Target, an IrrE N-terminal-like domain-containing protein: MEVIMAREIISRRQYIRHWDYAVPVIEAVSRQNNIALEQVTFQHIIRHFEQTYNLHFIFFEKDPFPMLPSAGLLGSEYIRYRELVSNPDVTYLDDIICKHNDGFTIYSKEEEKYLVYINQTHIQRRVIFTILHELAHIEAHFSTGRSDEVALACANNYQSNQLEIEANTMASLFYINNERMVWHLKNKHTYEQIKQANTISDNALFNRLVDFVHYRILSYDEHLLDDQQQRRVAIDLVTKYKQGNDILQQYYDIDV

Starting binder, a 123-residue nanobody (VHH): QVQLVETGGGLVQPGGSLRLSCTASGFTIDNAFMNWVRQAPGKGLEWLSGILVKADLTYYVDSVKGRFTISRDNAKNTLYLQMNSLQPDDTAVYFCARNRGKISLSLSGLGYWGQGTQVTVSS

Here is the predicted structure of the unmutated complex.
């Protein structure tokens, strides 16, 4: 799924709530690994969830030979991005599910574990984001009872759209937290350098930066412009930064 | 000793034009978010336009879009507001303001204000 440039606007209060779910995880990872917050990466986050929850990753793709019964899936030998997670399995799923889903999570009452399904046909950077998105659902929605464990990824109503927005926001913070973004800007890293350093797609980084500018840099206490207009300003600033303008870097510049 | 001084206000007939100037001292406008705000008689503050000078990005409230143009001259450290097609409901005191931080879009973040210049649109 391509991340839209004009992501649906949420209130600042909703953004802070999403932050409240993500920050304790990021802080726990920092303490457990004895590293600064700006050094916390997506690999640290994935490892933390593997240690915190009883979960199992299952990569999926479309059956290449739907007219023949599969001989059964071979274990890890068909897993394209095996290195991202511990002890994954692979399966074939229906074409409609594969076409419409990047991933989804089911809680198995029988096994007392989360089964995290990840579509492996996408590029690595999109697969990484999908993993973080599903882990956000575990942290904020499944473990808190705010979601239907069986049908979360399949629901398409107002409440499920809000949960998906929340999970995307949390995934972006897990990918590059605020302290790490400040660190990049203070060190005068370019947009391209940030993208490469974090193994993040262009669309995911763009949206992460827009949220960072909109909710962290621009004022949230009063409105010259409403939130839609403030988001337009954030988009314009990130676009200029991507083109080489240094105004965002200078925001954190305290020299002379 | 940050200072903003507005000039160029006055009386104009409906349909007329005025150009307001705001000369800054104590800082350079090229590192700032500069704004025009007005206050009509008996009403609250209304943000009109802003410019993020370093990024060359301009913004307008819908009611003045197409009629008002914000611009600057960095060498003169001066902000401008060109106002065309003026109507009686444009009558107000017009203020130049700078955000307290480098990038802030809040009226509470407008930490430096001029004293304002009166614009009156009347036949």
């Amino acid at each position: 799924m391509e991340v839209i440039m004009a992501r649906e606007i949420i209130s600042r209060r909703q953004y802070i709530r999403h932050w409240d779910y993500a920050v304790p995880v990021i802080e726990a990872v920092s303490r457990q690994n004895n590293i600064a917050l700006e050094q916390v990466t997506f690999q640290h986050i994935i490892r933390h969830f593997e240690q915190t929850y009883n979960l199992h990753f299952i990569f999926f793709e479309k059956d290449p030979f739907p007219m023949l019964p599969s001989a059964g899936l071979l274990g890890s030998e068909y897993i394209r991005y095996r290195e991202l997670v511990s002890n994954p399995d692979v399966t074939y799923l229906d074409d409609i599910i594969c076409k419409h889903n990047d991933g989804f999570t089911i809680y198995s009452k029988e096994e007392e574990k989360y089964l995290v399904y990840i579509n492996q046909t996408h590029i690595q950077r999109r697969v990484i984001f999908t993993i973080l998105h599903e882990l956000a659902h575990i942290e904020a929605h499944f473990s808190t009872g705010r979601s239907d464990e069986v049908a979360l990824a399949c629901a398409n109503n107002y409440q499920s759209n809000q949960l998906e927005i929340e999970a995307n926001t949390m995934a972006s913070l897990f990918y590059i937290n605020n302290e790490r973004m400040v660190w990049h800007l203070k060190n005068k890293h370019t947009y391209e350098q940030i993208k490469q350093a974090n193994t993040i797609s262009d669309n995911a980084l763009f949206n992460r930066l827009v949220d960072f500018v909109h909710y962290r840099i621009l004022s949230y206490d009063e409105h010259l412009l409403d939130d839609q207009q403030q988001r337009r300003v954030a988009i314009d600033l990130v676009t200029k930064y991507k083109q080489g303008n240094d105004i965002l870097q200078q925001y954190y510049d305290i020299d002379v | 000793q940050v200072q903003l001084v507005e000039t160029g206000g006055g009386l104009v007939q409906p349909g007329g034009s005025l150009r307001l100037s705001c000369t800054a001292s104590g800082f350079t406008i090229d590192n700032a978010f500069m704004n025009w705000v007005r206050q009509a008689p008996g009403k609250g503050l209304e943000w009109l336009s802003g410019i993020l000078v370093k990024a060359d990005l301009t913004y307008y409230v819908d009611s003045v879009k197409g009629r008002f143009t914000i611009s600057r001259d960095n060498a003169k450290n001066t902000l401008y507001l060109q106002m065309n097609s003026l109507q009686p409901d444009d009558t107000a005191v017009y203020f130049c303001a700078r955000n307290r931080g480098k990038i802030s879009l809040s009226l509470s973040g407008l930490g430096y204000w001029g004293q304002g210049t009166q614009v009156t649109v009347s036949s």

The site lies near the target's C-terminus, on helices and loops between Ile217 and Val256. Numbering is sequential along each chain and follows no antibody scheme; every residue cited above 200 is the target's, and all others are the binder's. The structures and binding outcomes described here all come from computational prediction, and none has been measured.

In the starting model, Leu52, Leu57 and Tyr59 of the binder's CDR2 cover a helical surface formed by Val233, Asp236, Leu237 and Lys240, while Lys54 pairs with Asp246. In CDR3, Lys102 and Ile103 lie against Tyr251, and Leu105 meets Leu218 and Val233. Framework Trp47 rests on Leu224 and Leu225. Each candidate is made from and compared with the reference, meaning the best design so far, initially the starting binder.

Ala55Val, in CDR2, leaves predicted binding about the same. Ala55 makes a backbone hydrogen bond to Lys240, whereas valine packs against Lys240 and Ile247. Elsewhere, Leu105 gains contact with Leu225 and Ser106 with Asp221, but Leu52 and Leu57 lose Leu237, and Lys54 loses its backbone hydrogen bond to Asn245. These gains and losses may roughly cancel. The reference keeps alanine.

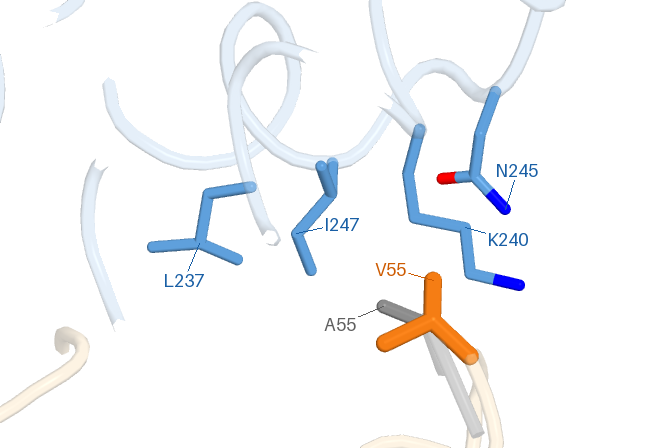
Ala55Val beside Leu237, Lys240, Asn245 and Ile247, with the old side chain gray, the new one orange and target residues blue, as in all close-ups. Dashes in these pictures mark polar contacts in a single prediction; a bond that most other predictions lack is treated as absent in the text.

Leu57Phe, also in CDR2, is predicted to diminish binding greatly. Leucine fits against Asp236, Leu237 and Lys240 on the target helix. The candidate has no reliable bound arrangement, so the contacts of phenylalanine are unknown. Since both residues are hydrophobic, the size or flat shape of the ring is the likelier difficulty. The replacement is dropped.

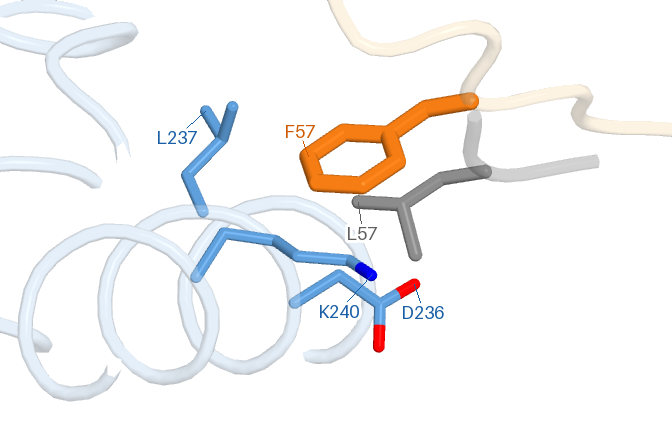
Leu57Phe with target residues Asp236, Leu237 and Lys240.

With Lys54Glu in CDR2, the modelled interaction gets weaker. Lys54 forms a salt bridge with Asp246, touches Ile247 and makes a backbone hydrogen bond to Asn245. Glutamate cannot be placed with confidence, but in the same location it would set one negative charge against another, plausibly turning attraction into repulsion. Lysine stays.

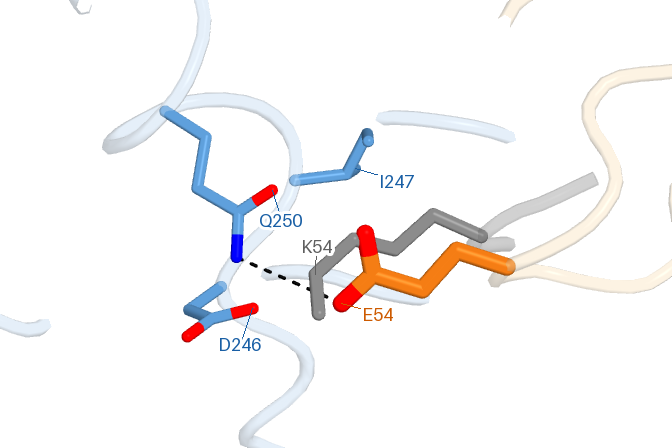
Lys54Glu near target residues Asp246, Ile247 and Gln250.

The CDR2 candidate Tyr59Phe is a poorer predicted binder. Tyr59 lies against Val233 and Asp236 and forms a hydrogen bond to the latter. Phenylalanine keeps the ring and lacks only the hydroxyl, which suggests that this bond matters, although the candidate's own geometry is uncertain. The reference is unchanged.

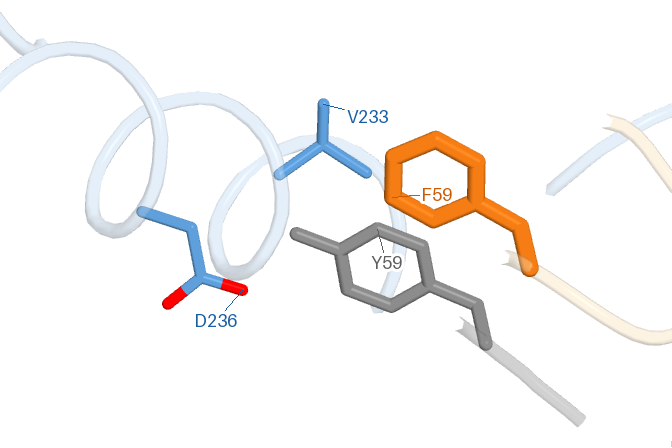
Tyr59Phe alongside Val233 and Asp236 of the target.

In CDR3, Ser108Asn makes no appreciable difference to the modelled interaction. Serine only grazes Glu222, and asparagine has similarly marginal contact with Asp221. Exchanging one neutral polar residue for another at the rim of the interface appears to offer little to gain or lose. Serine is retained.

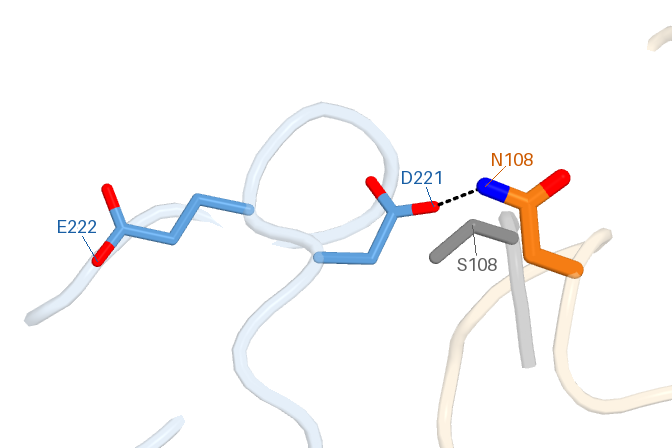
Ser108Asn with Asp221 and Glu222 of the target.

Ala55Ser, in CDR2, is predicted to diminish binding. Alanine's hydrogen bond to Lys240 involves the backbone, so serine could in principle keep it, and the candidate gives no dependable structure to inspect. The contacts therefore do not explain the result. Given that valine is tolerated, one possibility is that this spot suits a nonpolar group better than a hydroxyl. Alanine again remains.

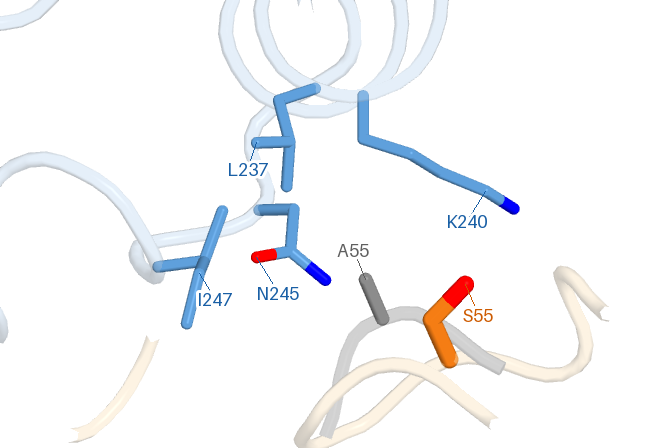
Ala55Ser among target residues Leu237, Lys240, Asn245 and Ile247.

Ile103Leu, in CDR3, is predicted to boost binding. Isoleucine packs against Ile217 and Tyr251, while leucine in this model keeps only Tyr251, so no added contact accounts for the improvement. Moving the side-chain branch one carbon farther from the backbone preserves hydrophobic bulk and may let the loop settle more comfortably. This candidate becomes the reference, and Leu103 is carried forward.

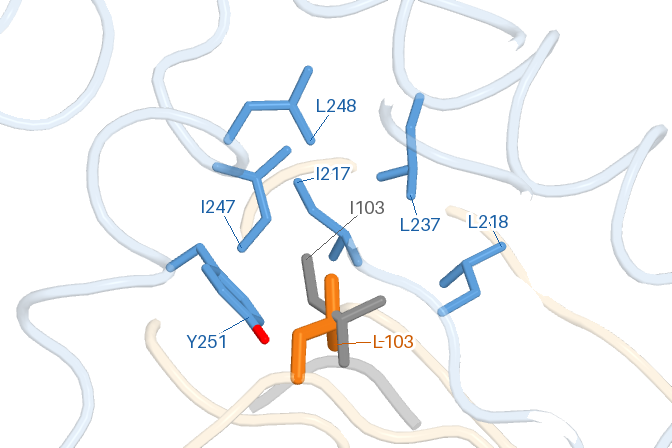
Ile103Leu with target residues Ile217, Leu218, Leu237, Ile247, Leu248 and Tyr251.

When Tyr59Ser is introduced into CDR2 of the new reference, the modelled interaction gets much weaker. Tyrosine here packs against Val233 and bonds to Asp236; where serine would sit is unresolved. It has a hydroxyl but is probably too short to make either contact. Together with the phenylalanine result, this suggests that the position needs both the ring and the hydroxyl held at its tip. Tyrosine is kept.

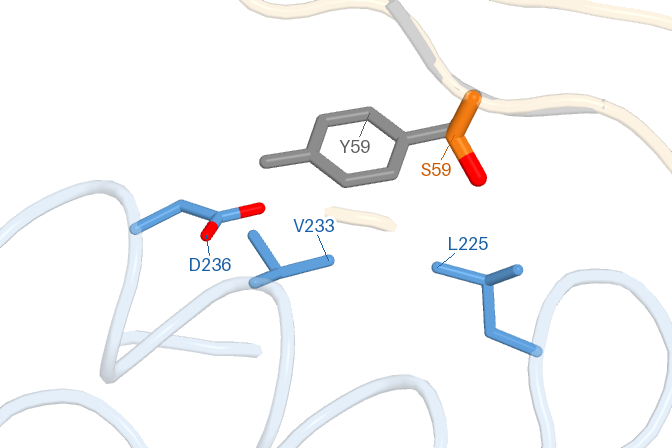
Tyr59Ser, overlaid on the earlier design's pose, with target residues Leu225, Val233 and Asp236.

Leu105Lys, in CDR3, gives a far poorer predicted binder. Leu105 contacts the nonpolar side chains of Leu218 and Val233. No convincing complex emerges for lysine, whose charged end would probably have to shed water on this patch without finding a compensating partner. The candidate is set aside.

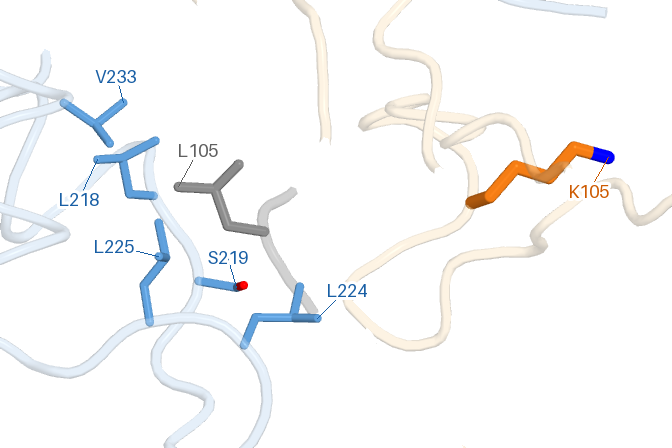
Leu105Lys, overlaid on the earlier design's pose, with target residues Leu218, Ser219, Leu224, Leu225 and Val233.

The CDR2 replacement Leu57Asp is predicted to diminish binding sharply. Leucine's neighbours are still Asp236, Leu237 and Lys240, and the model leaves those of aspartate undetermined. Although Lys240 might seem a partner for an acid, aspartate would also lie near Asp236 and provide little cover for Leu237. A surface bearing charged residues can thus still favor a hydrophobic partner, perhaps because their carbon stems offer packing. Leucine remains.

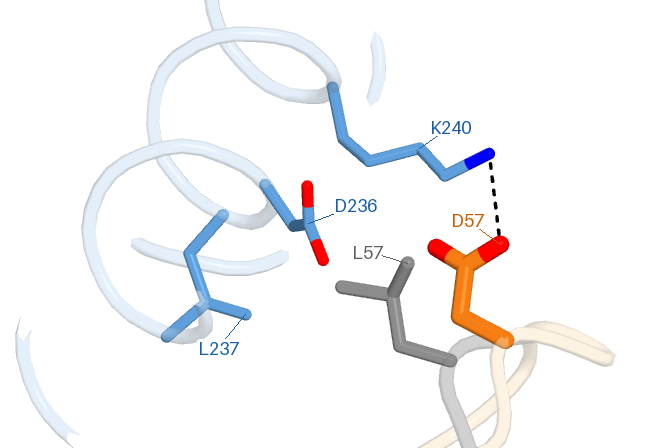
Leu57Asp beside Asp236, Leu237 and Lys240 of the target.

The modelled interaction also gets far weaker with Leu52Ser in CDR2. Leu52 rests on Leu237, sharing that target residue with Leu57. The candidate cannot be positioned reliably, but a small polar side chain would be expected to leave a gap in this hydrophobic cluster and might also give the loop less support. The reference keeps Leu52.

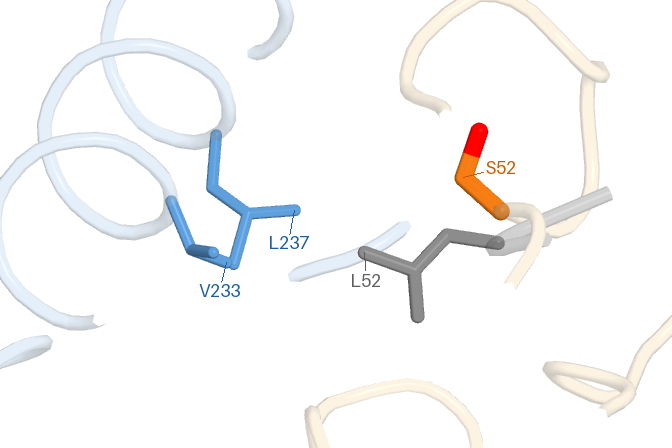
Leu52Ser, overlaid on the earlier design's pose, with target residues Val233 and Leu237.

Leu57Phe, now made in the presence of Leu103, again yields a much poorer predicted binder. Leucine's packing on Asp236, Leu237 and Lys240 once more gives way to an ill-defined complex. The same result in both backgrounds supports the inference that the ring is a poor local fit, and it is not adopted.

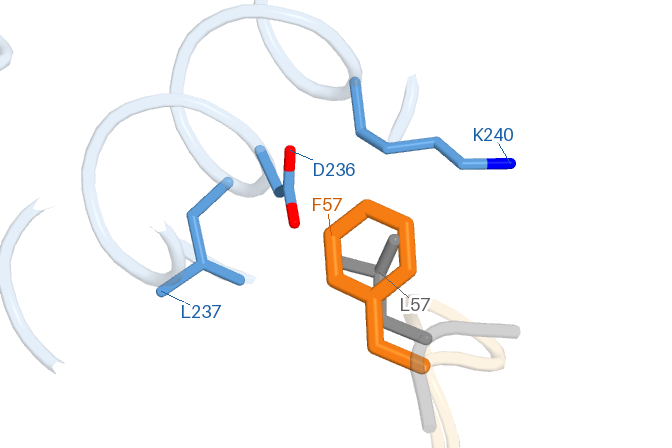
Leu57Phe shown with the target's Asp236, Leu237 and Lys240.

Lys54Thr, in CDR2, is predicted to diminish binding severely. In this reference, lysine touches Gln250 as well as Ile247, and retains its backbone bond to Asn245 and salt bridge with Asp246. Threonine's contacts cannot be established, but it is short and uncharged. Because a neutral replacement is harmful too, repulsion is unlikely to be the whole explanation for the glutamate result; lysine's positive charge, its reach or both seem to contribute. Lys54 is retained.

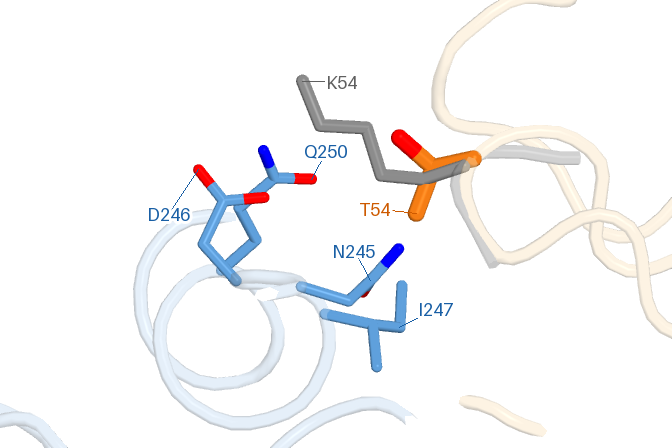
Lys54Thr with target residues Asn245, Asp246, Ile247 and Gln250.

With Leu105Phe in CDR3, the modelled interaction gets stronger. Where leucine meets Leu218 and Val233, phenylalanine packs against Tyr220, Leu225 and Val233, and its backbone forms hydrogen bonds with the backbones of Ser219 and Asp221. Leu103 also gains a main-chain bond with Ser219, although Leu52 loses contact with Leu237. The ring may seat CDR3 so that it pairs with the target loop, and its nonpolar character fits the earlier intolerance of lysine. The reference is now Ile103Leu + Leu105Phe.

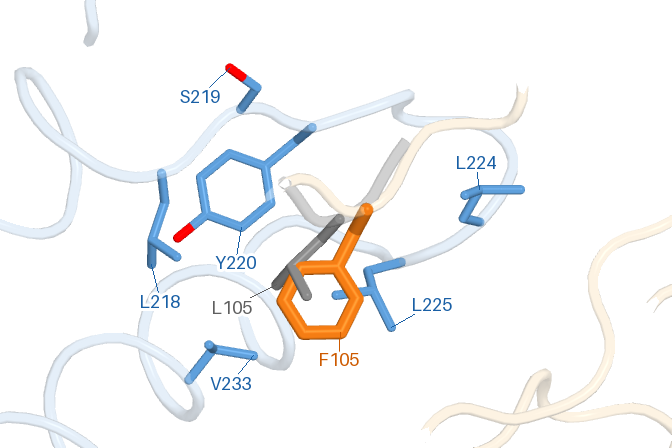
Leu105Phe among target residues Leu218, Ser219, Tyr220, Leu224, Leu225 and Val233.

Val53Pro, in CDR2, produces a better predicted binder. Valine has no consistent contact with the target, whereas proline packs against Ile247 and Tyr251. Leu52 regains Leu237 and Lys54 picks up Gln250. In exchange, some contacts of the preceding reference disappear: Ala55 loses its backbone bond to Lys240 and its packing on Ile247, and Leu103 no longer touches Ile217. Proline may help both by adding nonpolar contact and by restricting the loop to a suitable shape. This replacement is carried forward.

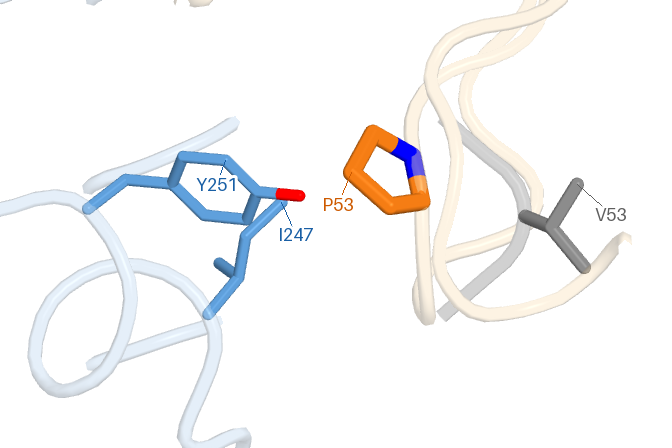
Val53Pro beside Ile247 and Tyr251 of the target.

The best design overall is Val53Pro + Ile103Leu + Leu105Phe. It is a far better predicted binder than the starting nanobody, and its interface is modelled with moderate confidence.

Final binder: QVQLVETGGGLVQPGGSLRLSCTASGFTIDNAFMNWVRQAPGKGLEWLSGILPKADLTYYVDSVKGRFTISRDNAKNTLYLQMNSLQPDDTAVYFCARNRGKLSFSLSGLGYWGQGTQVTVSS

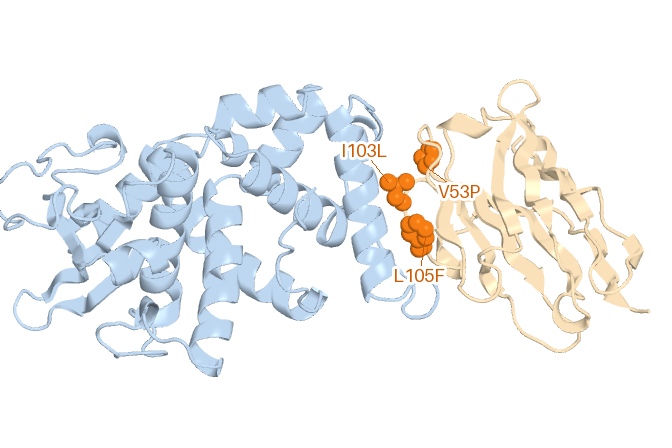
The whole final complex, with the target pale blue, the binder pale orange and side chains that differ from the start as orange spheres.

For this target, the predictions favor closely fitted hydrophobic side chains flanked by specific polar contacts. In CDR2, that means leucines at 52 and 57 against Leu237, proline at 53 against Ile247 and Tyr251, lysine at 54 to pair with Asp246, and tyrosine at 59 to cover Val233 while bonding to Asp236. In CDR3, they favor leucine at 103, which ends up against Leu218 and Tyr251, and phenylalanine at 105 against Tyr220, Leu225 and Val233, with the backbone of this stretch paired to Ser219 and Asp221.

The final model also has Trp47 on Leu224 and Leu225, and hydrogen bonds linking Asn31 to Tyr251, Lys102 to Ile254 and Ser104 to Ser219, but no candidate tests their importance. The possibly unfavorable closeness of framework Asp62 to Asp226 is likewise untested. Valine at 55 and asparagine at 108 are tolerated without predicted benefit. The changes to avoid, according to the predictions, are small polar or charged residues at the hydrophobic positions 52, 57 and 105, an aromatic ring at 57, serine at 55, loss of the long positive side chain at 54, and removal of either the ring or the hydroxyl at 59.